Q: What is the target, and how does the starting design sit on it?

A: The target is a thioredoxin domain-containing protein from hard ticks (Ixodidae), possibly just one domain. All structures and binding outcomes here are computed, not measured.

Q: Here is the target sequence: MDLFRGKTLLKKDGTTMSADGALRNKRLICIYFAAQWCPPCRVFTPLLARAYRKAKDEGLPIEVVFVSSDRNVNDMTAYVKSDHEDWPSLPYGDALQAGLRARYKVAGIPTLVVVKADGALVSANGRPDVQTKGSRAFKDWLSCI

And the starting design, a 63-residue minibinder: GPPAEDLAEIRRLLAEFEEKNGPDFPMADFFDYLEENSSFTFLEITEYMLEVIQEMDAEAAAQ

Here is the predicted structure of the unmutated complex.
């Protein structure tokens, strides 16, 4: 995976895994920019979690990677523990955060950027599709690649 | 804005859900509960829950 090559990702249980291991055989990577202080994020996260759970149960080759805009690591950790599904996160403060925001022109949160395994953009604006379609959004994106 | 009666119904369902499940629950489970126990659409749940969350934040800040 070119975007996250050589990176370590954080699992919900607090342990780590290599990005190469986490993203192996995934055709669709959904980069989720959010923070606990953002009320729209606290509404969207459960919707994404439900859609993600259904997609993973169906064996779809997708992954979500959370990129925090929380103001400190403790807030990020609390948010992941309370509201997130079992998707990995970029560790708090990793320099890749700014690079991903710049590359995909992320201006606000919540934002769901949907990319292929090589980083090619599928959708810069995946949140509305998840809100209207739920897990069908992942199937539709997969059909386009 | 969201109708006051709909916000009140969501609050009632939240209290009911907390009574059954305790205060520490994934919010996604409550969204499932809303779908199972109300006629609210996906879009209504999104709009109404945003308002409820903002109200609860304001209440917590006021203590």
């Amino acid at each position: 995976m070119d975007l996250f090559r050589g990176k370590t990702l954080l699992k919900k249980d607090g342990t780590t895994m290599s990005a190469d291991g986490a993203l192996r055989n995934k055709r669709l990577i959904c980069i989720y920019f959010a923070a606990q202080w953002c009320p729209p994020c606290r509404v969207f996260t459960p919707l994404l979690a439900r859609a993600y759970r259904k997609a993973k149960d169906e064996g779809l080759p997708i992954e979500v990677v959370f990129v925090s805009s929380d103001r400190n690591v403790n807030d990020m950790t609390a948010y992941v523990k309370s509201d997130h599904e079992d998707w990995p996160s970029l560790p708090y403060g990793d320099a890749l955060q700014a690079g991903l925001r710049a590359r995909y022109k992320v201006a606000g949160i919540p934002t769901l950027v949907v990319v292929k395994a090589d980083g090619a953009l599928v959708s810069a604006n995946g949140r509305p599709d998840v809100q209207t379609k739920g897990s069908r959004a992942f199937k539709d994106w997969l059909s386009c690649i | 804005g969201p109708p006051a009666e709909d916000l009140a119904e969501i609050r009632r369902l939240l209290a009911e859900f907390e009574e059954k499940n305790g205060p520490d629950f994934p919010m996604a489970d409550f969204f499932d509960y809303l779908e199972e126990n109300s006629s609210f659409t996906f879009l209504e749940i999104t709009e109404y829950m945003l308002e409820v969350i903002q109200e609860m934040d304001a209440e917590a800040a006021a203590q």

Which residues meet?

A: From the binder's second helix, M27, A28 and F31 rest against target P46, with F31 also reaching target V43 and L47. From the third, F42 meets target L47 and Q131, while L50, I53 and Q54 cover target P39, P40, R42 and V43. Salt bridges join binder D29 to target R53, binder D32 and E35 to target R50, and binder D57 to target R42.

Q: What is the expected effect of F31A/D57W on the binder's hold?

A: Binding is expected to diminish greatly, with no reliable pose. Alanine removes the ring covering target V43, P46 and L47, and tryptophan removes the charge paired with target R42. Either could be responsible.

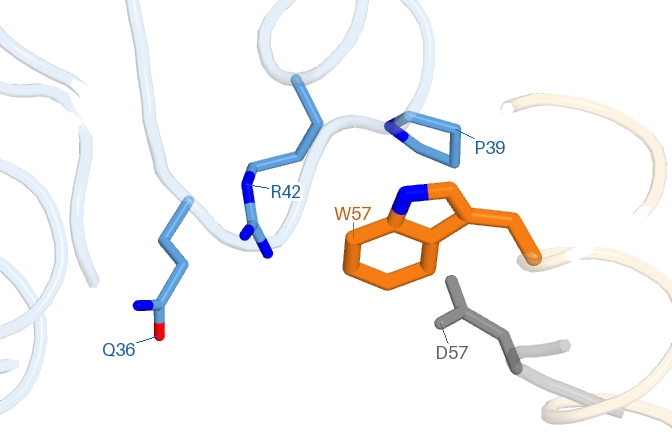
D57W near target Q36, P39 and R42, with the old side chain gray, the new one orange and target residues blue. In every panel, a dashed line is a polar contact in that particular model; only those that persist from model to model count as bonds in the text.

Q: How would binding shift with F31Y?

A: It would probably not shift much. Tyrosine hydrogen-bonds to the backbone of target V43 and lies against target P46, L47 and R50, but binder F42 loses target L47, perhaps offsetting that. The starting design stays.

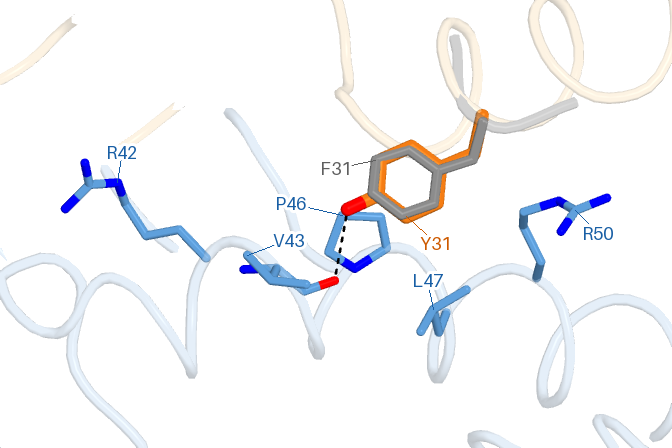
F31Y with target R42, V43, P46, L47 and R50.

Q: Is D29S/F31K likely to hurt?

A: Yes, it likely hurts badly, leaving the placement uncertain. Serine cannot form the salt bridge to target R53, and lysine brings charge to a nonpolar patch near target R50. Their effects cannot be separated.

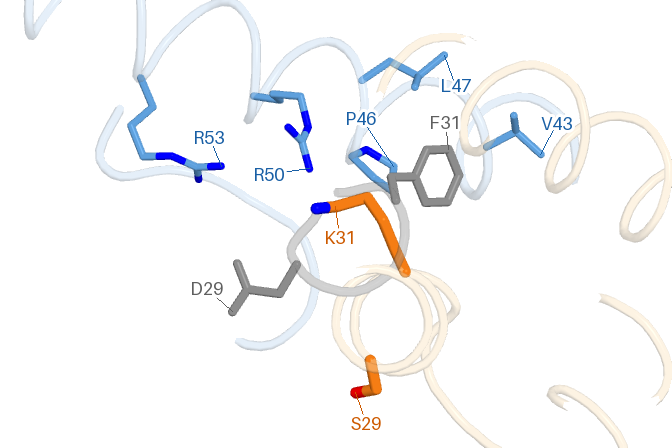
F31K and D29S with target V43, P46, L47, R50 and R53.

Q: Any binding benefit from P26M?

A: Yes, a predicted benefit. In the loop before the binder's second helix, proline only grazes target S82. The longer, flexible methionine reaches target E85, plausibly extending the interface. This becomes the best design so far.

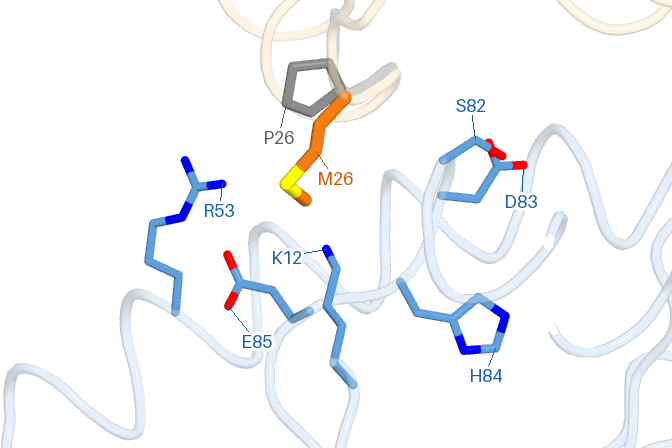
P26M with target K12, R53 and S82 to E85.

Q: Does adding I53Y make it bind more tightly?

A: No, predicted binding is weaker. Tyrosine keeps isoleucine's contact with target R42, hydrogen-bonds to its backbone and reaches target V43. However, binder D32 loses contact with target R50 and its salt bridge to target R53, and binder F42 leaves target Q131. The ring may shift the whole binder.

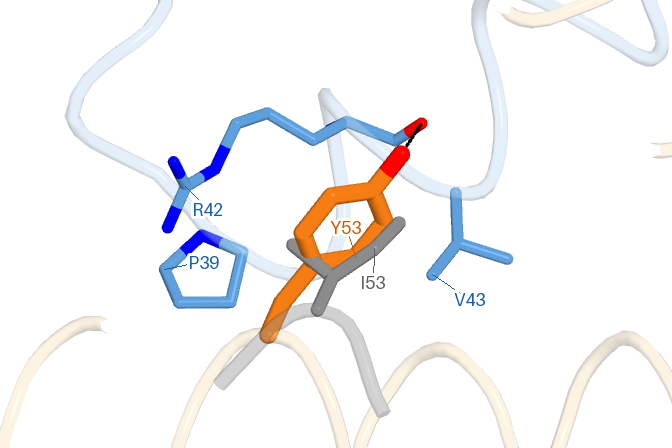
I53Y with target P39, R42 and V43.

Q: What's the likely effect of M49E?

A: Likely a large loss, with no dependable pose. This third-helix methionine only brushes target V43, so its contacts explain little. A charge may be poorly tolerated beside that nonpolar surface.

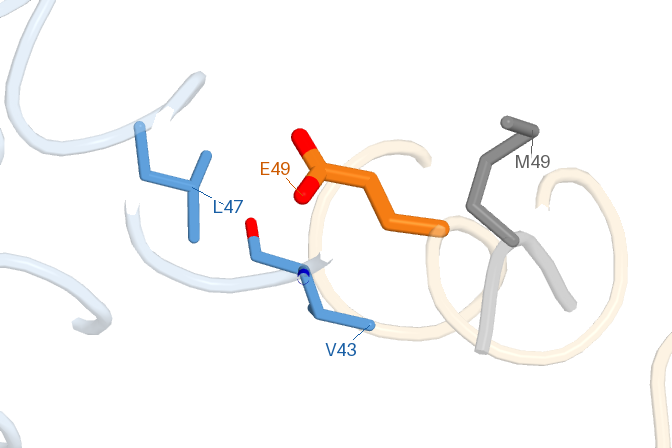
M49E with target V43 and L47.

Q: What is expected of F31Y now that the binder has M26?

A: It is expected to enhance binding. Tyrosine again bonds to the backbone of target V43 and adds target R50. Binder M26 loses target E85, but this time binder F42 shows no loss of contact, which may account for the difference. Y31 joins M26 in the best design so far.

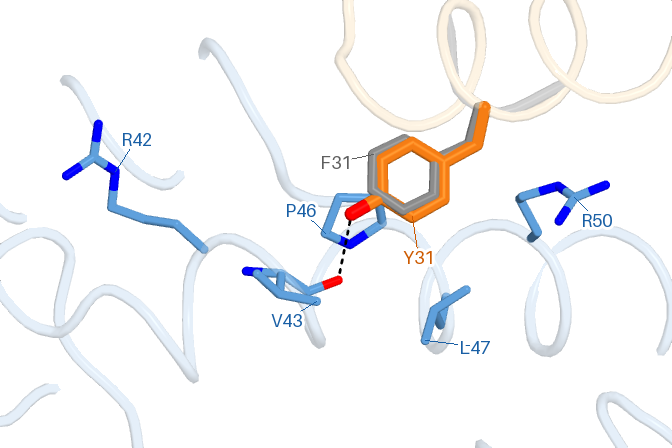
F31Y with target R42, V43, P46, L47 and R50.

Q: How would binding shift with E35Y?

A: It would likely weaken sharply, and no convincing pose emerges. Neutral tyrosine cannot replace this second-helix glutamate's salt bridge to target R50, suggesting that the charge matters.

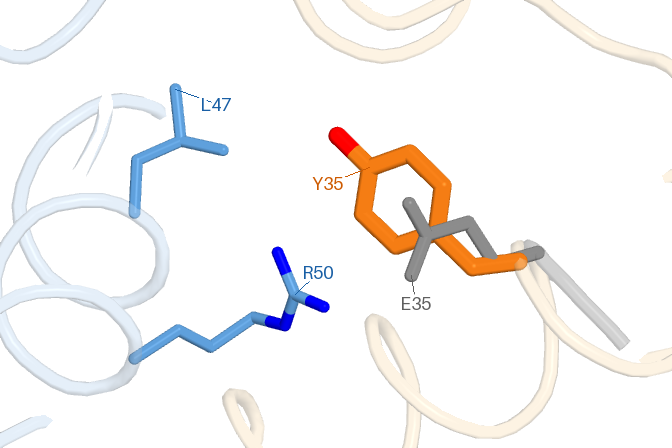
E35Y with target L47 and R50.

Q: Is M27F likely to hurt the interaction?

A: Yes, it likely hurts severely, and the binder's position becomes unclear. Methionine lies against target P46, where a rigid ring may not fit as a flexible chain does.

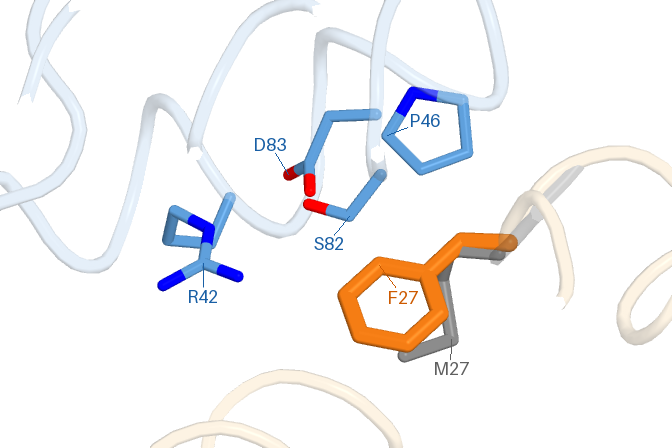
M27F with target R42, P46, S82 and D83.

Q: Any benefit from L50I?

A: None; it is a large predicted liability. Leucine spans target P39, P40 and V43, whereas isoleucine keeps only V43. Branching closer to the backbone apparently puts the prolines out of reach.

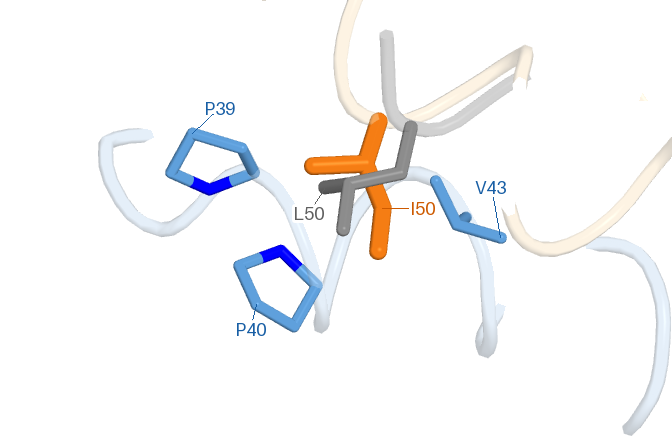
L50I with target P39, P40 and V43.

Q: Does the T46Q variant bind more tightly than the best design so far?

A: Yes, much more tightly in the prediction. On the third helix, threonine scarcely reaches target V43 and L47. Glutamine settles against target L47 and Q131 and hydrogen-bonds to the latter's backbone, while binder F42 gains target T132. Extra length with a polar tip seems to suit this spot, and Q46 is carried forward.

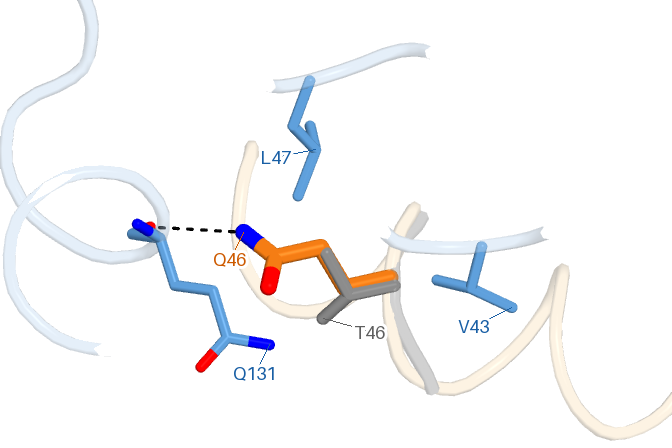
T46Q with target V43, L47 and Q131.

Q: What's the likely effect of A28E/F42K?

A: Likely a heavy loss, without a trustworthy pose. Alanine sits close to target P46 and R50, and phenylalanine covers target L47, Q131 and T132. Both edits put charge into those contacts, so either may be the cause.

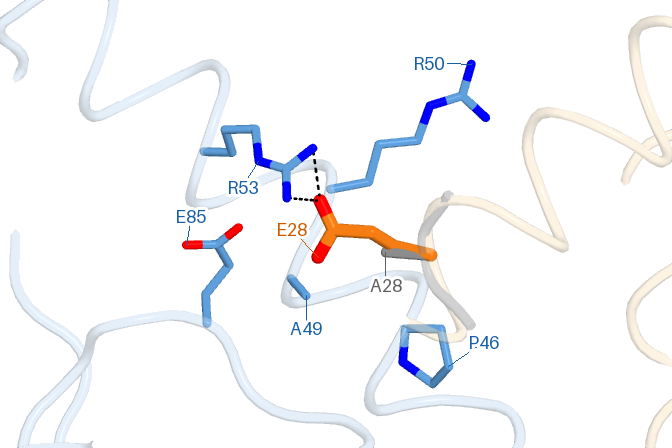
A28E with target P46, A49, R50, R53 and E85.

Q: What is the expected effect of Y31W/F42L?

A: The pair is expected to enhance binding. Tryptophan gives up tyrosine's hydrogen bond and target R50 but covers target V43, P46 and L47, while leucine keeps only target L47. Binder M27 and A28 draw away from target P46, M26 regains target E85, and M27 meets target D83 and forms a backbone hydrogen bond with target S82. This reseating may explain the gain, though neither edit is isolated. Both enter the best design so far.

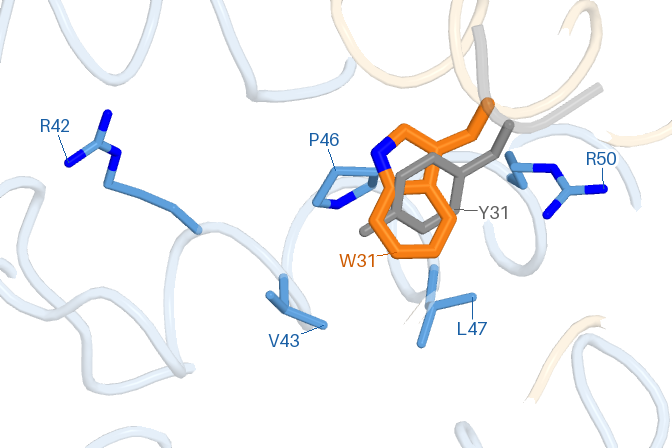
Y31W with target R42, V43, P46, L47 and R50.

Q: How would binding shift with M26P/Q46T?

A: It would likely weaken greatly. Proline loses target E85, threonine loses target L47 and the hydrogen bond to target Q131, and binder M27's bond to target S82 disappears. That fits the earlier predicted gains from M26 and Q46 individually.

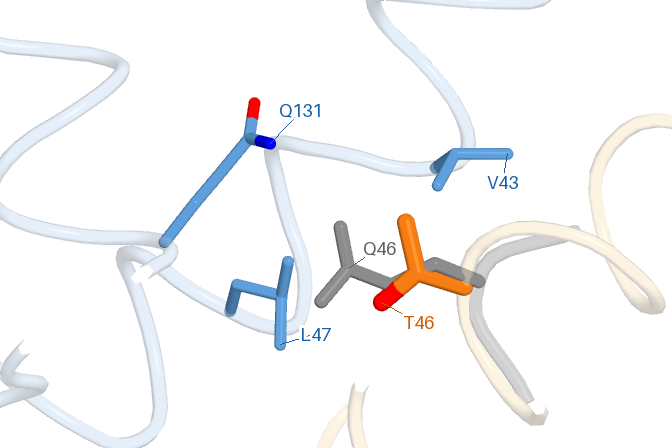
Q46T with target V43, L47 and Q131.

Q: Is L50I/I53E likely to hurt?

A: Yes, it likely hurts a great deal. Binder I50 again misses target P39 and P40. Binder E53 gains a salt bridge to target R42 but loses target P39. The new bridge does not rescue the pair, and L50I alone was already costly.

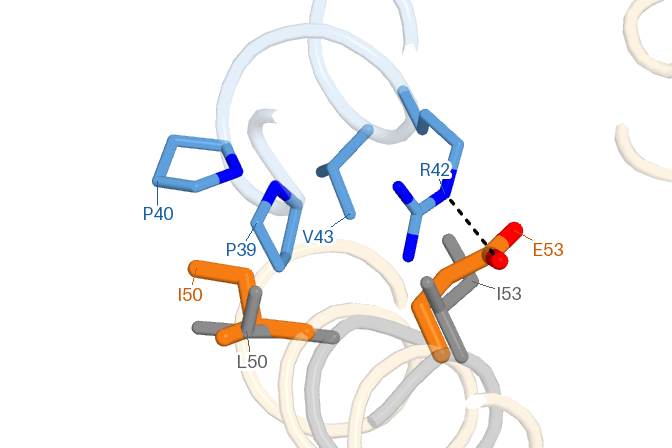
I53E and L50I with target P39, P40, R42 and V43.

Q: Any benefit from A28Q?

A: None; the predicted loss is large. Alanine now only skims the target, whereas glutamine meets target A49 and hydrogen-bonds to target R53 and E85. Yet binder M26 loses target E85 and binder I53 loses target P39, so the added bulk may displace more useful contacts.

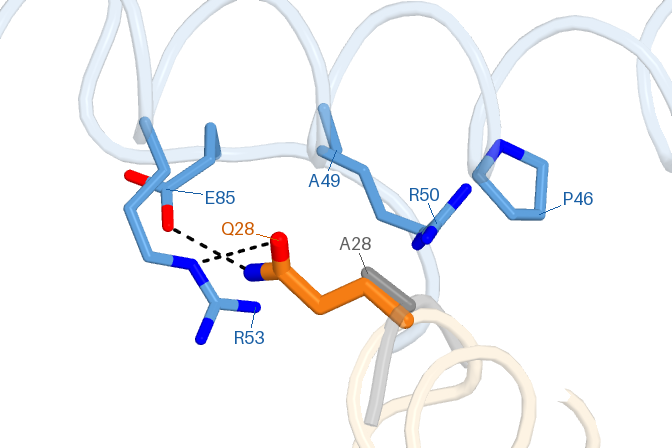
A28Q with target P46, A49, R50, R53 and E85.

Q: Does the M27L/D57L variant bind more tightly?

A: No, modelled binding is far weaker. Binder L27 keeps target S82 and D83 and adds P46. Binder L57 trades the salt bridge to target R42 for contact with target P39. The lost bridge is a plausible cause, but is not isolated.

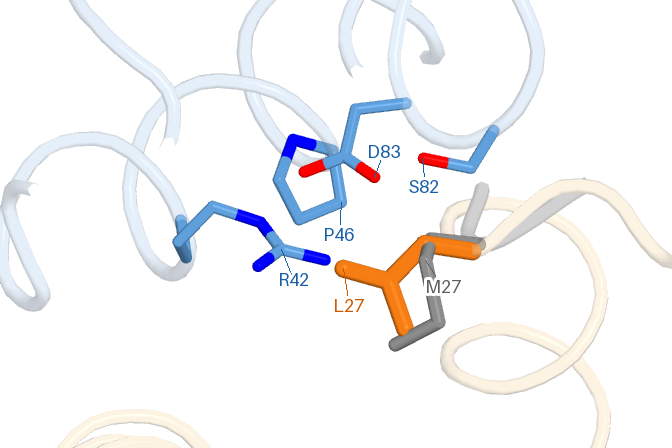
M27L with target R42, P46, S82 and D83.

Q: What's the likely effect of L42V/L50M?

A: Likely a large loss. The shorter valine hardly reaches target L47, methionine misses target P40, and binder I53 and Q54 both leave target P39. Nonpolar coverage thins at both sites, so either edit could contribute.

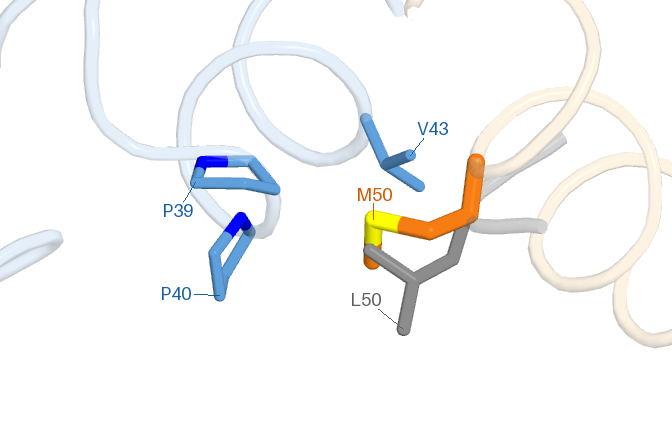
L50M with target P39, P40 and V43.

Q: Which design is best overall?

A: The one carrying P26M/F31W/F42L/T46Q, predicted to bind far better than the start, with a confidently modelled interface. Its sequence is: GPPAEDLAEIRRLLAEFEEKNGPDFMMADFWDYLEENSSFTLLEIQEYMLEVIQEMDAEAAAQ

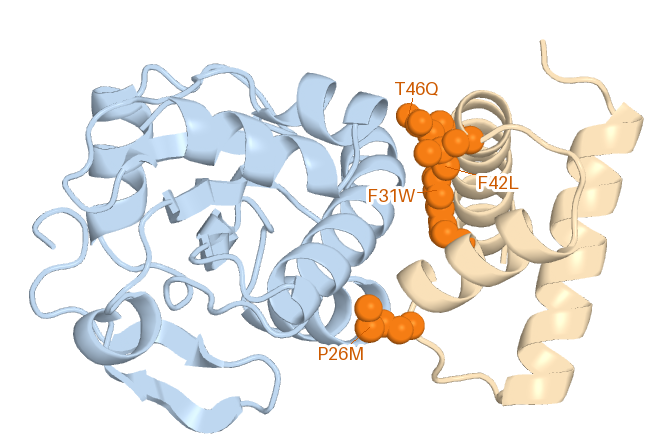
The final complex, with the target pale blue, the binder pale orange and side chains that differ from the start as orange spheres.

Q: What does this target want from a binder?

A: The predictions favor well-fitted nonpolar cover: an aromatic at binder position 31 over target V43, P46 and L47, leucine at 50 over target P39, P40 and V43, and I53 beside it. The best design pairs W31 with L42. Glutamine at binder 46 reaches target Q131, and methionines at 26 and 27 engage the target from S82 to E85.

Around that center, they favor keeping binder D29, D32, E35 and D57 opposite target R53, R50 and R42, though only E35 is changed in isolation. They disfavor charge near the nonpolar patch, as at binder 49, rings at 27 and 53, enlarging A28, and even close substitutes for L50. An added hydrogen bond or salt bridge can still accompany a predicted loss when other contacts give way.